Minibinder design against a Helicobacter pylori DHHA1 domain-containing protein

Target sequence: LVEATQKPSLVFTFKEGVYKGSARSSSNIDLIDALNGVSSLLLGYGGHRQACGLSVGKNNLIALFETLENFDFKVLPFCEKEPPLTLTLKDIDRELLEIIETGEPYGQENPEPLFQAQNLEVIEEKIIKESHQILRFKDKECVKEAIYFNTERFLKAGEKVSAIFSVELDEYSNEPKMFVKSLL

Starting binder sequence: MRYPLLVILEEDEDDGIVVFVRDGGKEIVFRNVTLEQFKRLLRYLSRYYPAFDDEFVEEVIDLFEELERR

Modelled complex:
Amino acid sequence: LVEATQKPSLVFTFKEGVYKGSARSSSNIDLIDALNGVSSLLLGYGGHRQACGLSVGKNNLIALFETLENFDFKVLPFCEKEPPLTLTLKDIDRELLEIIETGEPYGQENPEPLFQAQNLEVIEEKIIKESHQILRFKDKECVKEAIYFNTERFLKAGEKVSAIFSVELDEYSNEPKMFVKSLL
Amino acid sequence: MRYPLLVILEEDEDDGIVVFVRDGGKEIVFRNVTLEQFKRLLRYLSRYYPAFDDEFVEEVIDLFEELERR
Repeated sequence: LVEATQKPSLVFTFKEGVYKGSARSSSNIDLIDALNGVSSLLLGYGGHRQACGLSVGKNNLIALFETLENFDFKVLPFCEKEPPLTLTLKDIDRELLEIIETGEPYGQENPEPLFQAQNLEVIEEKIIKESHQILRFKDKECVKEAIYFNTERFLKAGEKVSAIFSVELDEYSNEPKMFVKSLL
Repeated sequence: MRYPLLVILEEDEDDGIVVFVRDGGKEIVFRNVTLEQFKRLLRYLSRYYPAFDDEFVEEVIDLFEELERR
């Protein structure tokens, strides 16, 4: 469970001999096409390419699992890279840092996790050493500090942006800090 | 690998709510799971599995709460 992936995710609950489940995809994998291919195992299913519901009887769960594990999921046209996991600013906390630390060490074969946050407002900015910015971002609930090294574009207070970033502990403040990698 | 992340919630007489997490060749089983612990697990999953967006996380929490109510 260490690597971020574009795998479909299925969550089931069991009640009265039936597994009722919800399936989601964050990528261009077509879930409804996959469920069509295994429909003989299901009590019912429905939904859209990225979000489906399904039901399977107790006796068919293992067969469904095994079939889906070997299923050649139809991938819609071109998506070369997985999108970074979307977070809100309130998700950037010490618990996140602890989880990030379980995936260390990072390097070429194990790159550091990247995240995205959308609809951020810049409320403060300071340029340092002519090439870096210290920033404070706001979403509807929180304010978080960030730094953008070697930026291609200096942000100004009042701008609204979406960003891709990593998270590290700021040893001075002992708080999580966003390290902006790019803007969307 | 393209096989799905599988999460199964079950109620057990002796172990309370049991949460199975399977990702291909790896399984982890959590027993006597409280709602608070389950929310922490979902936070973890949402950081590594993009399909667990805010809407799906809320839906899955509702499923857990429904199971608690029986």

The site centred on a target strand running from Ser9 to Phe14. Target Phe65, Leu68 and Glu69 flanked it on one side, and Ser22 and Arg24 on the other. The 70-residue binder began with its first strand paired to this strand through backbone hydrogen bonds.

All structures and binding outcomes here were computed, not measured. Each step made replacements in the incumbent, the best design so far, and was compared with it.

Step 1 made p.Tyr44Val + p.Tyr48Val in the binder's first helix, and computed binding stayed level. Tyr44 had rested on target Ile99, while Tyr48 only grazed the target. Both valines reached Ile99, and Val44 also met target Glu95 and Leu96, but these contacts outside the main site brought no net gain. The incumbent was kept.

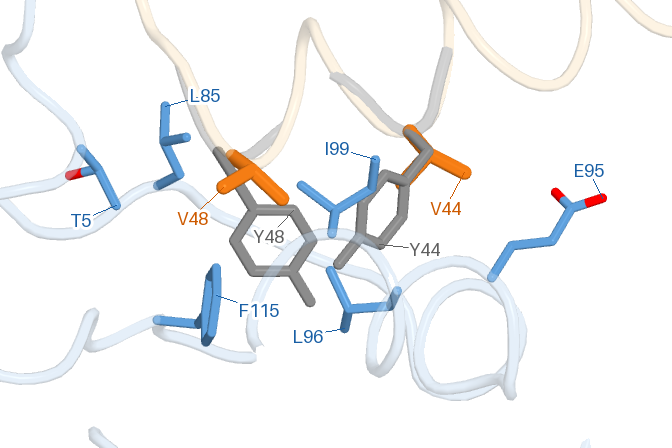
p.Tyr44Val + p.Tyr48Val near target Glu95, Leu96 and Ile99, with old side chains gray, new ones orange and target residues blue. In every panel, a dashed line is a polar contact in that particular model; the description keeps to bonds found in a majority of the models.

With p.Arg22Trp + p.Val60Met, step 2 was expected to be a weaker binder and was dropped. Arg22, on the binder's second strand, had formed a salt bridge with target Glu69, and Val60, on its second helix, had packed against target Val11. The variant could not be placed reliably. Tryptophan lacks the charge for that bridge and methionine may have crowded Val11, so either could have been responsible.

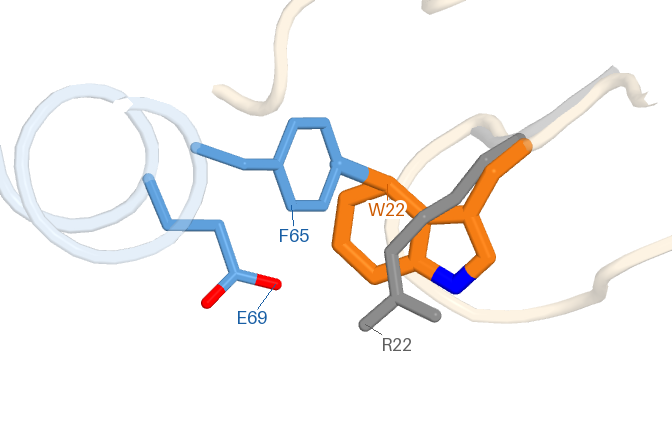
p.Arg22Trp beside target Phe65 and Glu69.

Step 3 introduced p.Arg2Ile + p.Arg47Tyr, and computed binding went up sharply. In the binder's opening loop, Arg2 had packed on target Phe73, whereas Ile2 also reached Pro8 and Ile29, a nonpolar patch that plausibly suited it better. Tyr47, in the first helix, made no consistent contact where arginine had skimmed acidic target residues. The binder also shifted, and its Gly25 backbone gained a hydrogen bond to target Glu69. Both replacements entered the incumbent, their separate shares unknown.

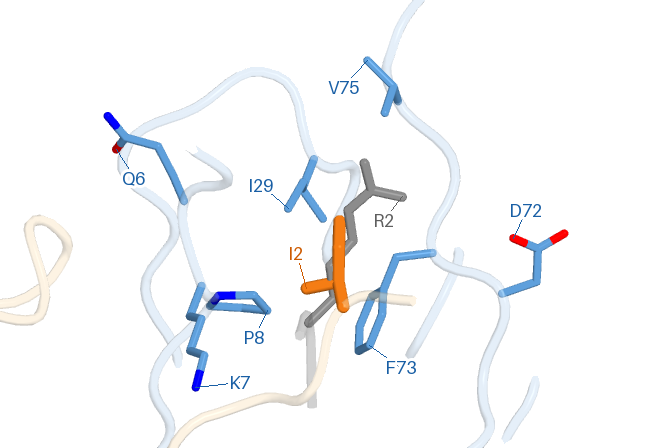
p.Arg2Ile among target Pro8, Ile29 and Phe73.

Computed binding went down steeply in step 4, p.Glu10Lys + p.Phe56Glu. Glu10, on the binder's first strand, had hydrogen-bonded to target Tyr19. Phe56, on the second helix, had covered target Val11, Ser22 and Arg24. Reversing one charge and putting another where a ring had lain over valine probably disrupted these contacts, although no dependable pose emerged to show it. The pair was discarded.

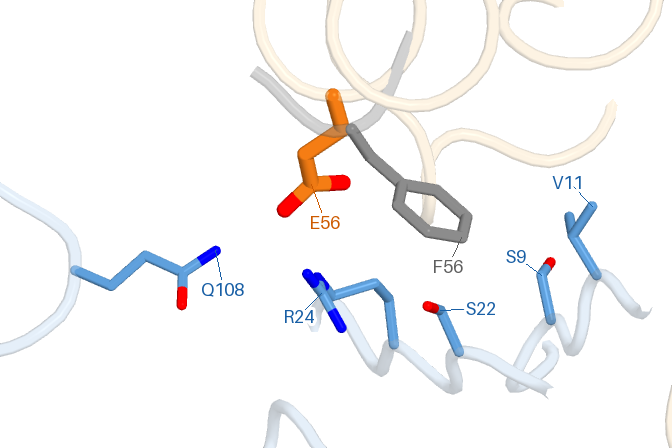
p.Phe56Glu laid onto the earlier pose, near target Val11, Ser22 and Arg24.

Step 5, p.Pro4Leu + p.Tyr47Arg, was set aside as an expected weaker binder. Pro4, just ahead of the binder's first strand, had sat against target Leu68, Glu69 and Phe73. Leucine left Phe73 and reached Pro8, Leu10 and Phe65, while binder Glu10 lost its hydrogen bond to target Tyr19. The larger, more flexible residue may have unsettled the strand. Position 47 had no lasting contact in either form.

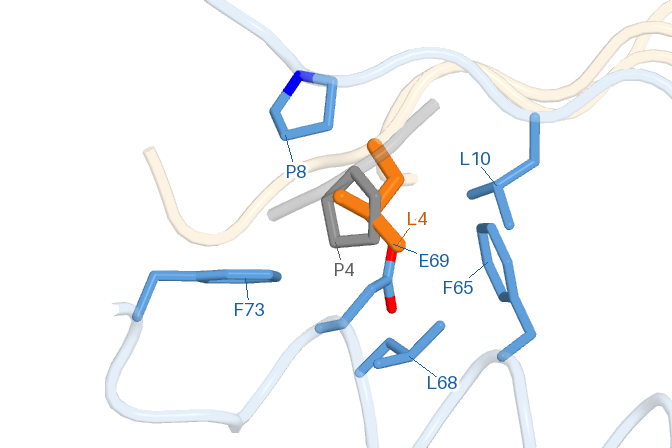
p.Pro4Leu near target Pro8, Leu10, Phe65, Leu68, Glu69 and Phe73.

In step 6, p.Leu6Pro + p.Tyr47Arg sent computed binding far down, and the incumbent stood. Leu6 had packed on target Leu10 and Phe65 from within the binder's pairing strand. Proline has no backbone NH and fits poorly in a sheet, so it probably distorted that strand. The variant had no reliable pose, and a contribution from Arg47 could not be excluded.

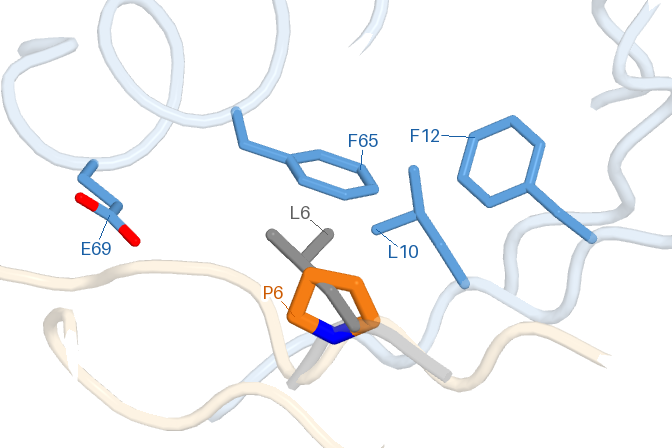
p.Leu6Pro beside target Leu10, Phe12 and Phe65.

Step 7 combined p.Ile2Tyr + p.Arg22Ile, giving what was expected to be a much weaker binder. Tyr2 left the patch of target Pro8, Ile29 and Phe73 for Val75. Ile22 still touched target Phe65, as arginine had, but could not form the salt bridge to Glu69. The binder moved, and its Gly25 also lost its bond to Glu69, which suggested a wider loss of fit at this end. Neither replacement was kept.

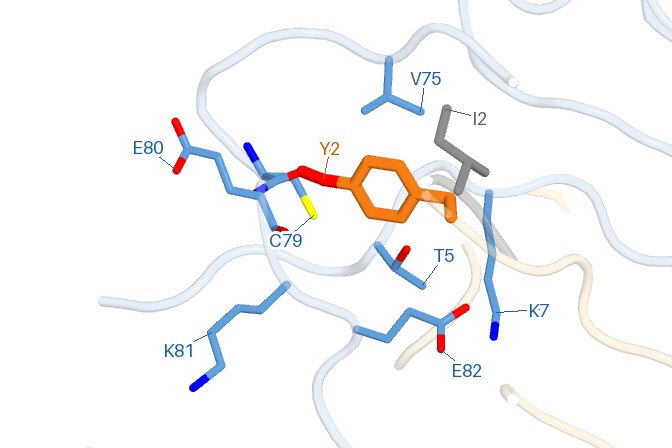
p.Ile2Tyr near target Lys7 and Val75, with the old binder laid onto the new pose.

For p.Leu9Asn + p.Glu59Asp, step 8, computed binding went down heavily. Binder Leu9 had packed on target Val11 and Thr13 while its backbone paired with Phe12 and Phe14. Glu59, on the second helix, had bonded to target Ser22 and Arg24. Asparagine is polar and less suited to strands, and aspartate may have been too short for those partners. With no trustworthy pose these remained inferences, and the variant was dropped.

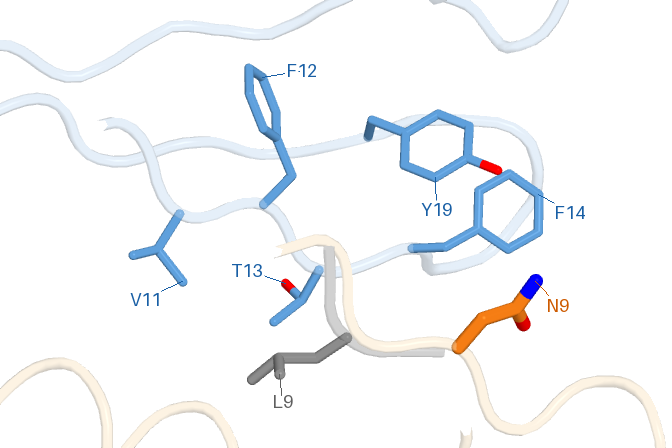
p.Leu9Asn laid onto the earlier pose, along target Val11 to Phe14.

Step 9 tried p.Pro4Lys + p.Phe56Val and was rejected as a far weaker predicted binder. It could not be positioned with any certainty. Lysine put a flexible, charged chain where Pro4 had fitted against target Leu68, Glu69 and Phe73. Valine, though nonpolar, was probably too small to span target Val11, Ser22 and Arg24 as Phe56 had.

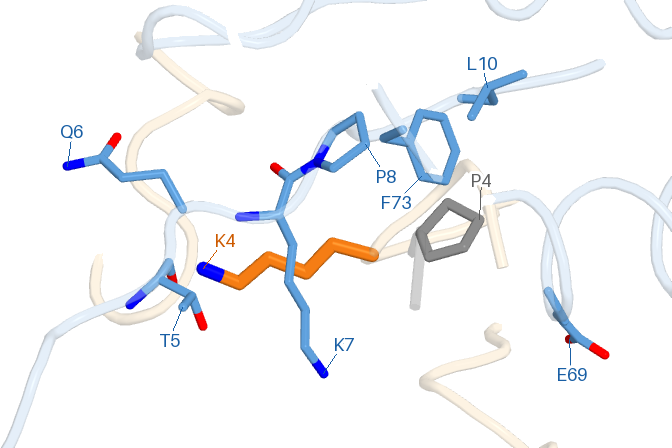
p.Pro4Lys laid onto the earlier pose, near target Pro8, Glu69 and Phe73.

After p.Leu6Phe + p.Gln37Ser in step 10, computed binding went up. Phe6 kept leucine's contacts with target Leu10 and Phe65 and extended to Leu68 and Glu69, apparently filling more of the space between the target's strand and helix. Ser37, in the first helix, only brushed target Glu95, where glutamine had made no regular contact. Binder Ile8 also gained target Phe12, and binder Lys26 reached target Glu104. The ring seemed the likelier cause, and both replacements were carried forward.

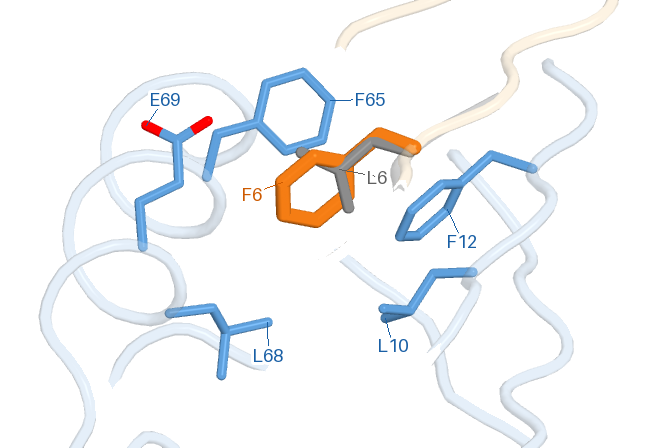
p.Leu6Phe among target Leu10, Phe65, Leu68 and Glu69, with the old binder laid onto the new pose.

Step 11 brought p.Arg22Glu + p.Pro50Leu, and computed binding went down by a wide margin. Glu22 put a negative charge next to target Glu69, presumably turning attraction into repulsion. In the loop between the binder's helices, Pro50 had been only lightly in contact, whereas Leu50 packed on target Ala4, Thr5 and Gln6 and made a backbone bond to Thr5. Those additions did not save the variant.

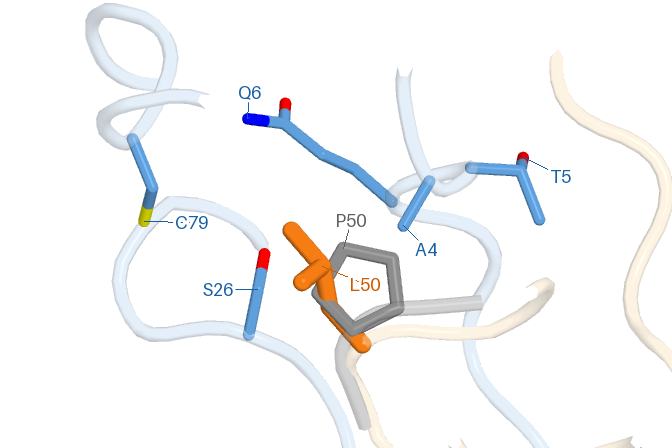
p.Pro50Leu beside target Ala4, Thr5 and Gln6.

The pair p.Ile8Ser + p.Arg22Gln, step 12, was expected to be a much weaker binder and was discarded. From the pairing strand, Ile8 had nestled among target Phe12, Tyr19 and Phe65, but small, polar serine scarcely reached Phe12. Gln22 hydrogen-bonded to target Glu69 without arginine's charge or its packing on Phe65. Both changes plausibly contributed by uncovering this aromatic cluster.

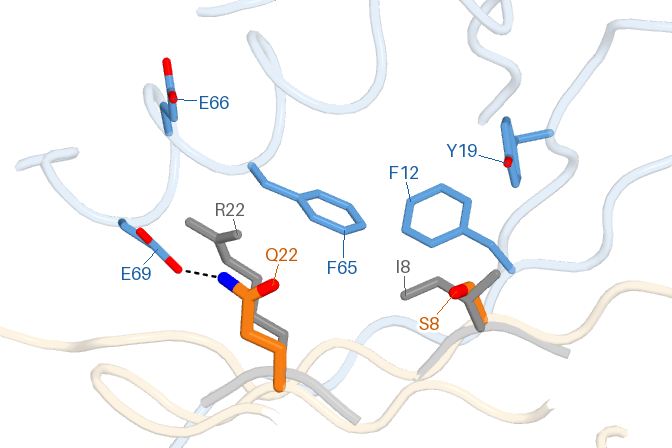
p.Ile8Ser + p.Arg22Gln near target Phe12, Tyr19, Phe65 and Glu69.

Step 13 restored two starting residues with p.Phe6Leu + p.Tyr47Arg, and computed binding went down. Leu6 held target Leu10 and Phe65 but gave up Leu68 and Glu69. Tyr47 had by now settled on target Pro83, Pro84 and Leu85, and arginine lost that packing. The result fitted a preference for phenylalanine at position 6 without isolating it. The incumbent was retained.

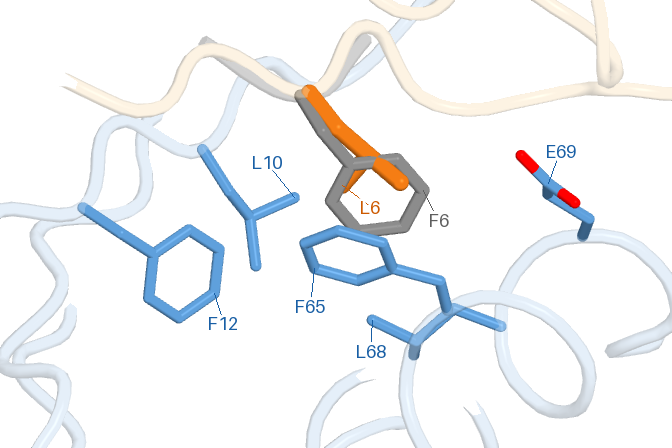
p.Phe6Leu among target Leu10, Phe65, Leu68 and Glu69.

Step 14, p.Arg40Asn + p.Val60Thr, left computed binding essentially unchanged and was not adopted. Asn40, in the first helix, lost arginine's salt bridges to target Asp93 and Glu95, suggesting that these outlying pairs added little. Threonine, which closely matches valine in shape, kept the binder's contact with target Val11.

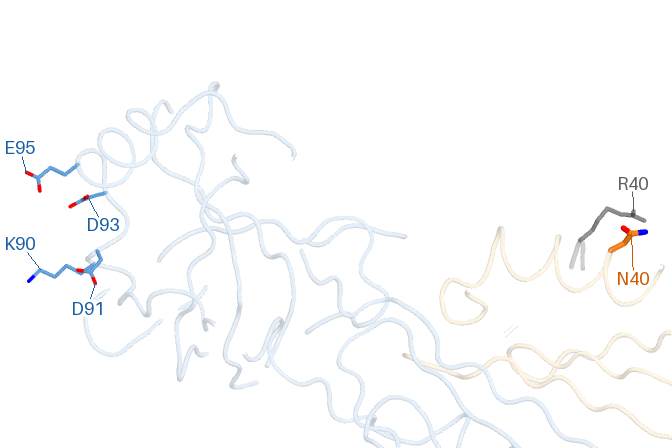
p.Arg40Asn near target Asp93 and Glu95.

With p.Tyr47Glu + p.Tyr48Phe in step 15, computed binding held steady, and so the incumbent stayed. Glu47 lost the packing on target Pro83, Pro84 and Leu85. Phe48 gave up tyrosine's contact with target Pro113 and its hydrogen bond to the Leu114 backbone, and merely grazed Thr5. This part of the first helix therefore appeared to bear little of the interface.

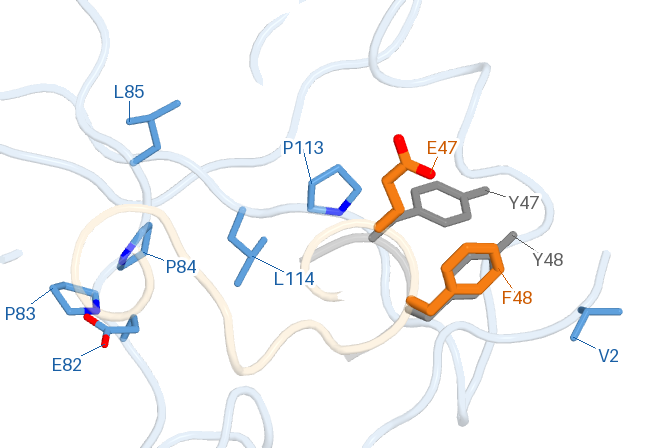
p.Tyr47Glu + p.Tyr48Phe near target Pro83, Pro84, Leu85, Pro113 and Leu114.

Step 16 made p.Ile2Leu + p.Tyr44His, with no clear change in computed binding. Leu2 stayed on target Pro8 and Ile29, trading Phe73 and Val75 for Lys7, so a similar aliphatic residue seemed acceptable. His44 lost tyrosine's packing on target Leu96, Ile99, Ile100 and Phe115, again suggesting that the first helix's contacts were dispensable. The variant was not taken forward.

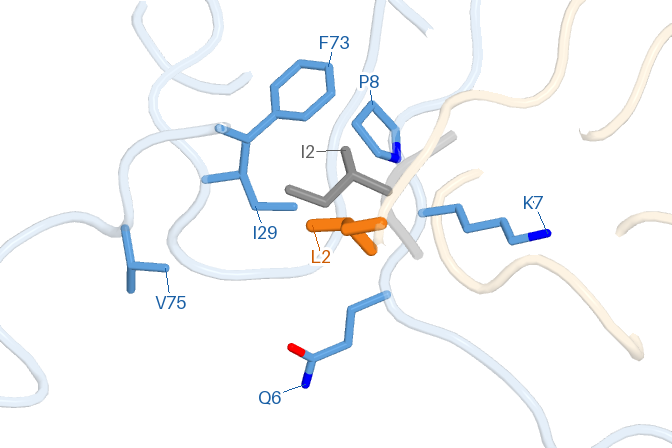
p.Ile2Leu near target Lys7, Pro8, Ile29 and Phe73.

Step 17, p.Tyr3Gly + p.Ile8Val, was expected to be a stronger binder and became the incumbent. Tyr3, in the opening loop, had leaned on target Glu69, whereas glycine only skimmed Lys7. Val8 kept isoleucine's contacts with target Phe12, Tyr19 and Phe65. As the pose shifted, binder Pro50 gained target Gln6, while binder Ile2 lost target Phe73 and binder Asp23 lost its salt bridge to target Lys7. The contacts did not explain the gain, though a freer loop or trimmer side chain may have eased the fit.

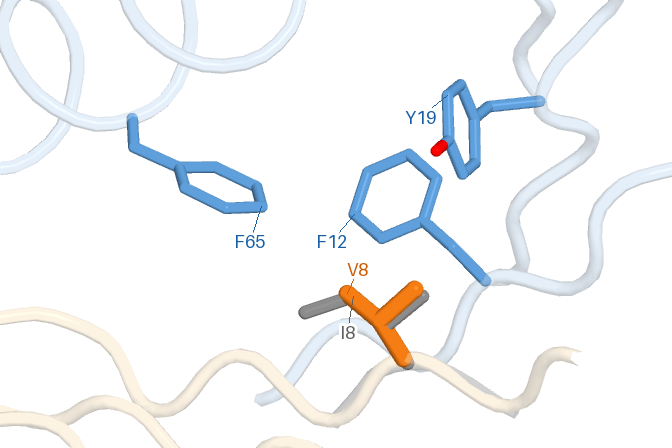
p.Ile8Val among target Phe12, Tyr19 and Phe65.

Step 18 applied p.Pro4His + p.Leu5Tyr, and computed binding went down markedly. His4 lost proline's contact with target Pro8 but kept Leu68, Glu69 and Phe73, adding a hydrogen bond to the Leu68 backbone. On the first strand, Tyr5 preserved leucine's backbone pairing and its packing on target Ser9. The binder shifted, but such similar contacts offered little explanation for so large a fall. The pair was rejected.

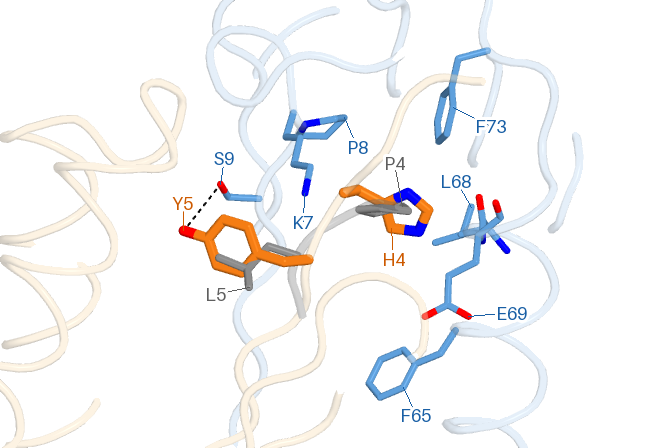
p.Pro4His + p.Leu5Tyr near target Pro8, Ser9, Leu68 and Phe73, with the old binder laid onto the new pose.

The best design was that of step 17, carrying p.Arg2Ile + p.Tyr3Gly + p.Leu6Phe + p.Ile8Val + p.Gln37Ser + p.Arg47Tyr. Its interface was confidently modelled, and it was expected to be a much stronger binder than the starting design.

Final binder sequence: MIGPLFVVLEEDEDDGIVVFVRDGGKEIVFRNVTLESFKRLLRYLSYYYPAFDDEFVEEVIDLFEELERR

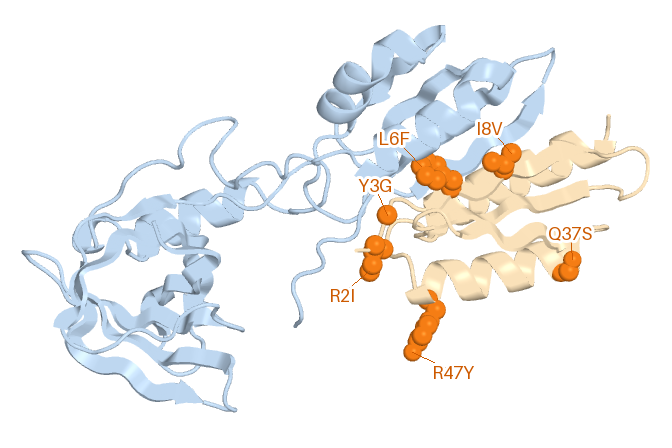
The whole final complex, with the target pale blue, the binder pale orange and side chains that differ from the start as orange spheres.

The predictions favored an unbroken binder strand whose backbone, at positions 5, 7 and 9, paired with target Pro8, Leu10 and Phe12. On one face they favored Pro4 against target Leu68 and Phe73, a large nonpolar ring at position 6 against Leu10 and Phe65, and a branched aliphatic residue at position 8 among Phe12, Tyr19 and Phe65. Binder Glu10 bonded to target Tyr19, and binder Arg22 supplied a positive charge for target Glu69.

On the other face, the favored designs covered target Val11 with Phe52, Phe56 and a valine-sized residue at position 60, and used Glu59 to reach target Ser22 and Arg24. An aliphatic residue at binder position 2 fared well, while contacts from positions 40, 44, 47 and 48 seemed to matter little.

The predictions disfavored proline within the pairing strand, small polar residues at positions 8 and 9, shrinking or charging Phe56, and every tested replacement of Pro4 or Arg22, including an acid facing target Glu69. Because replacements always came in pairs, these preferences were inferred from patterns across steps, and none was tested alone.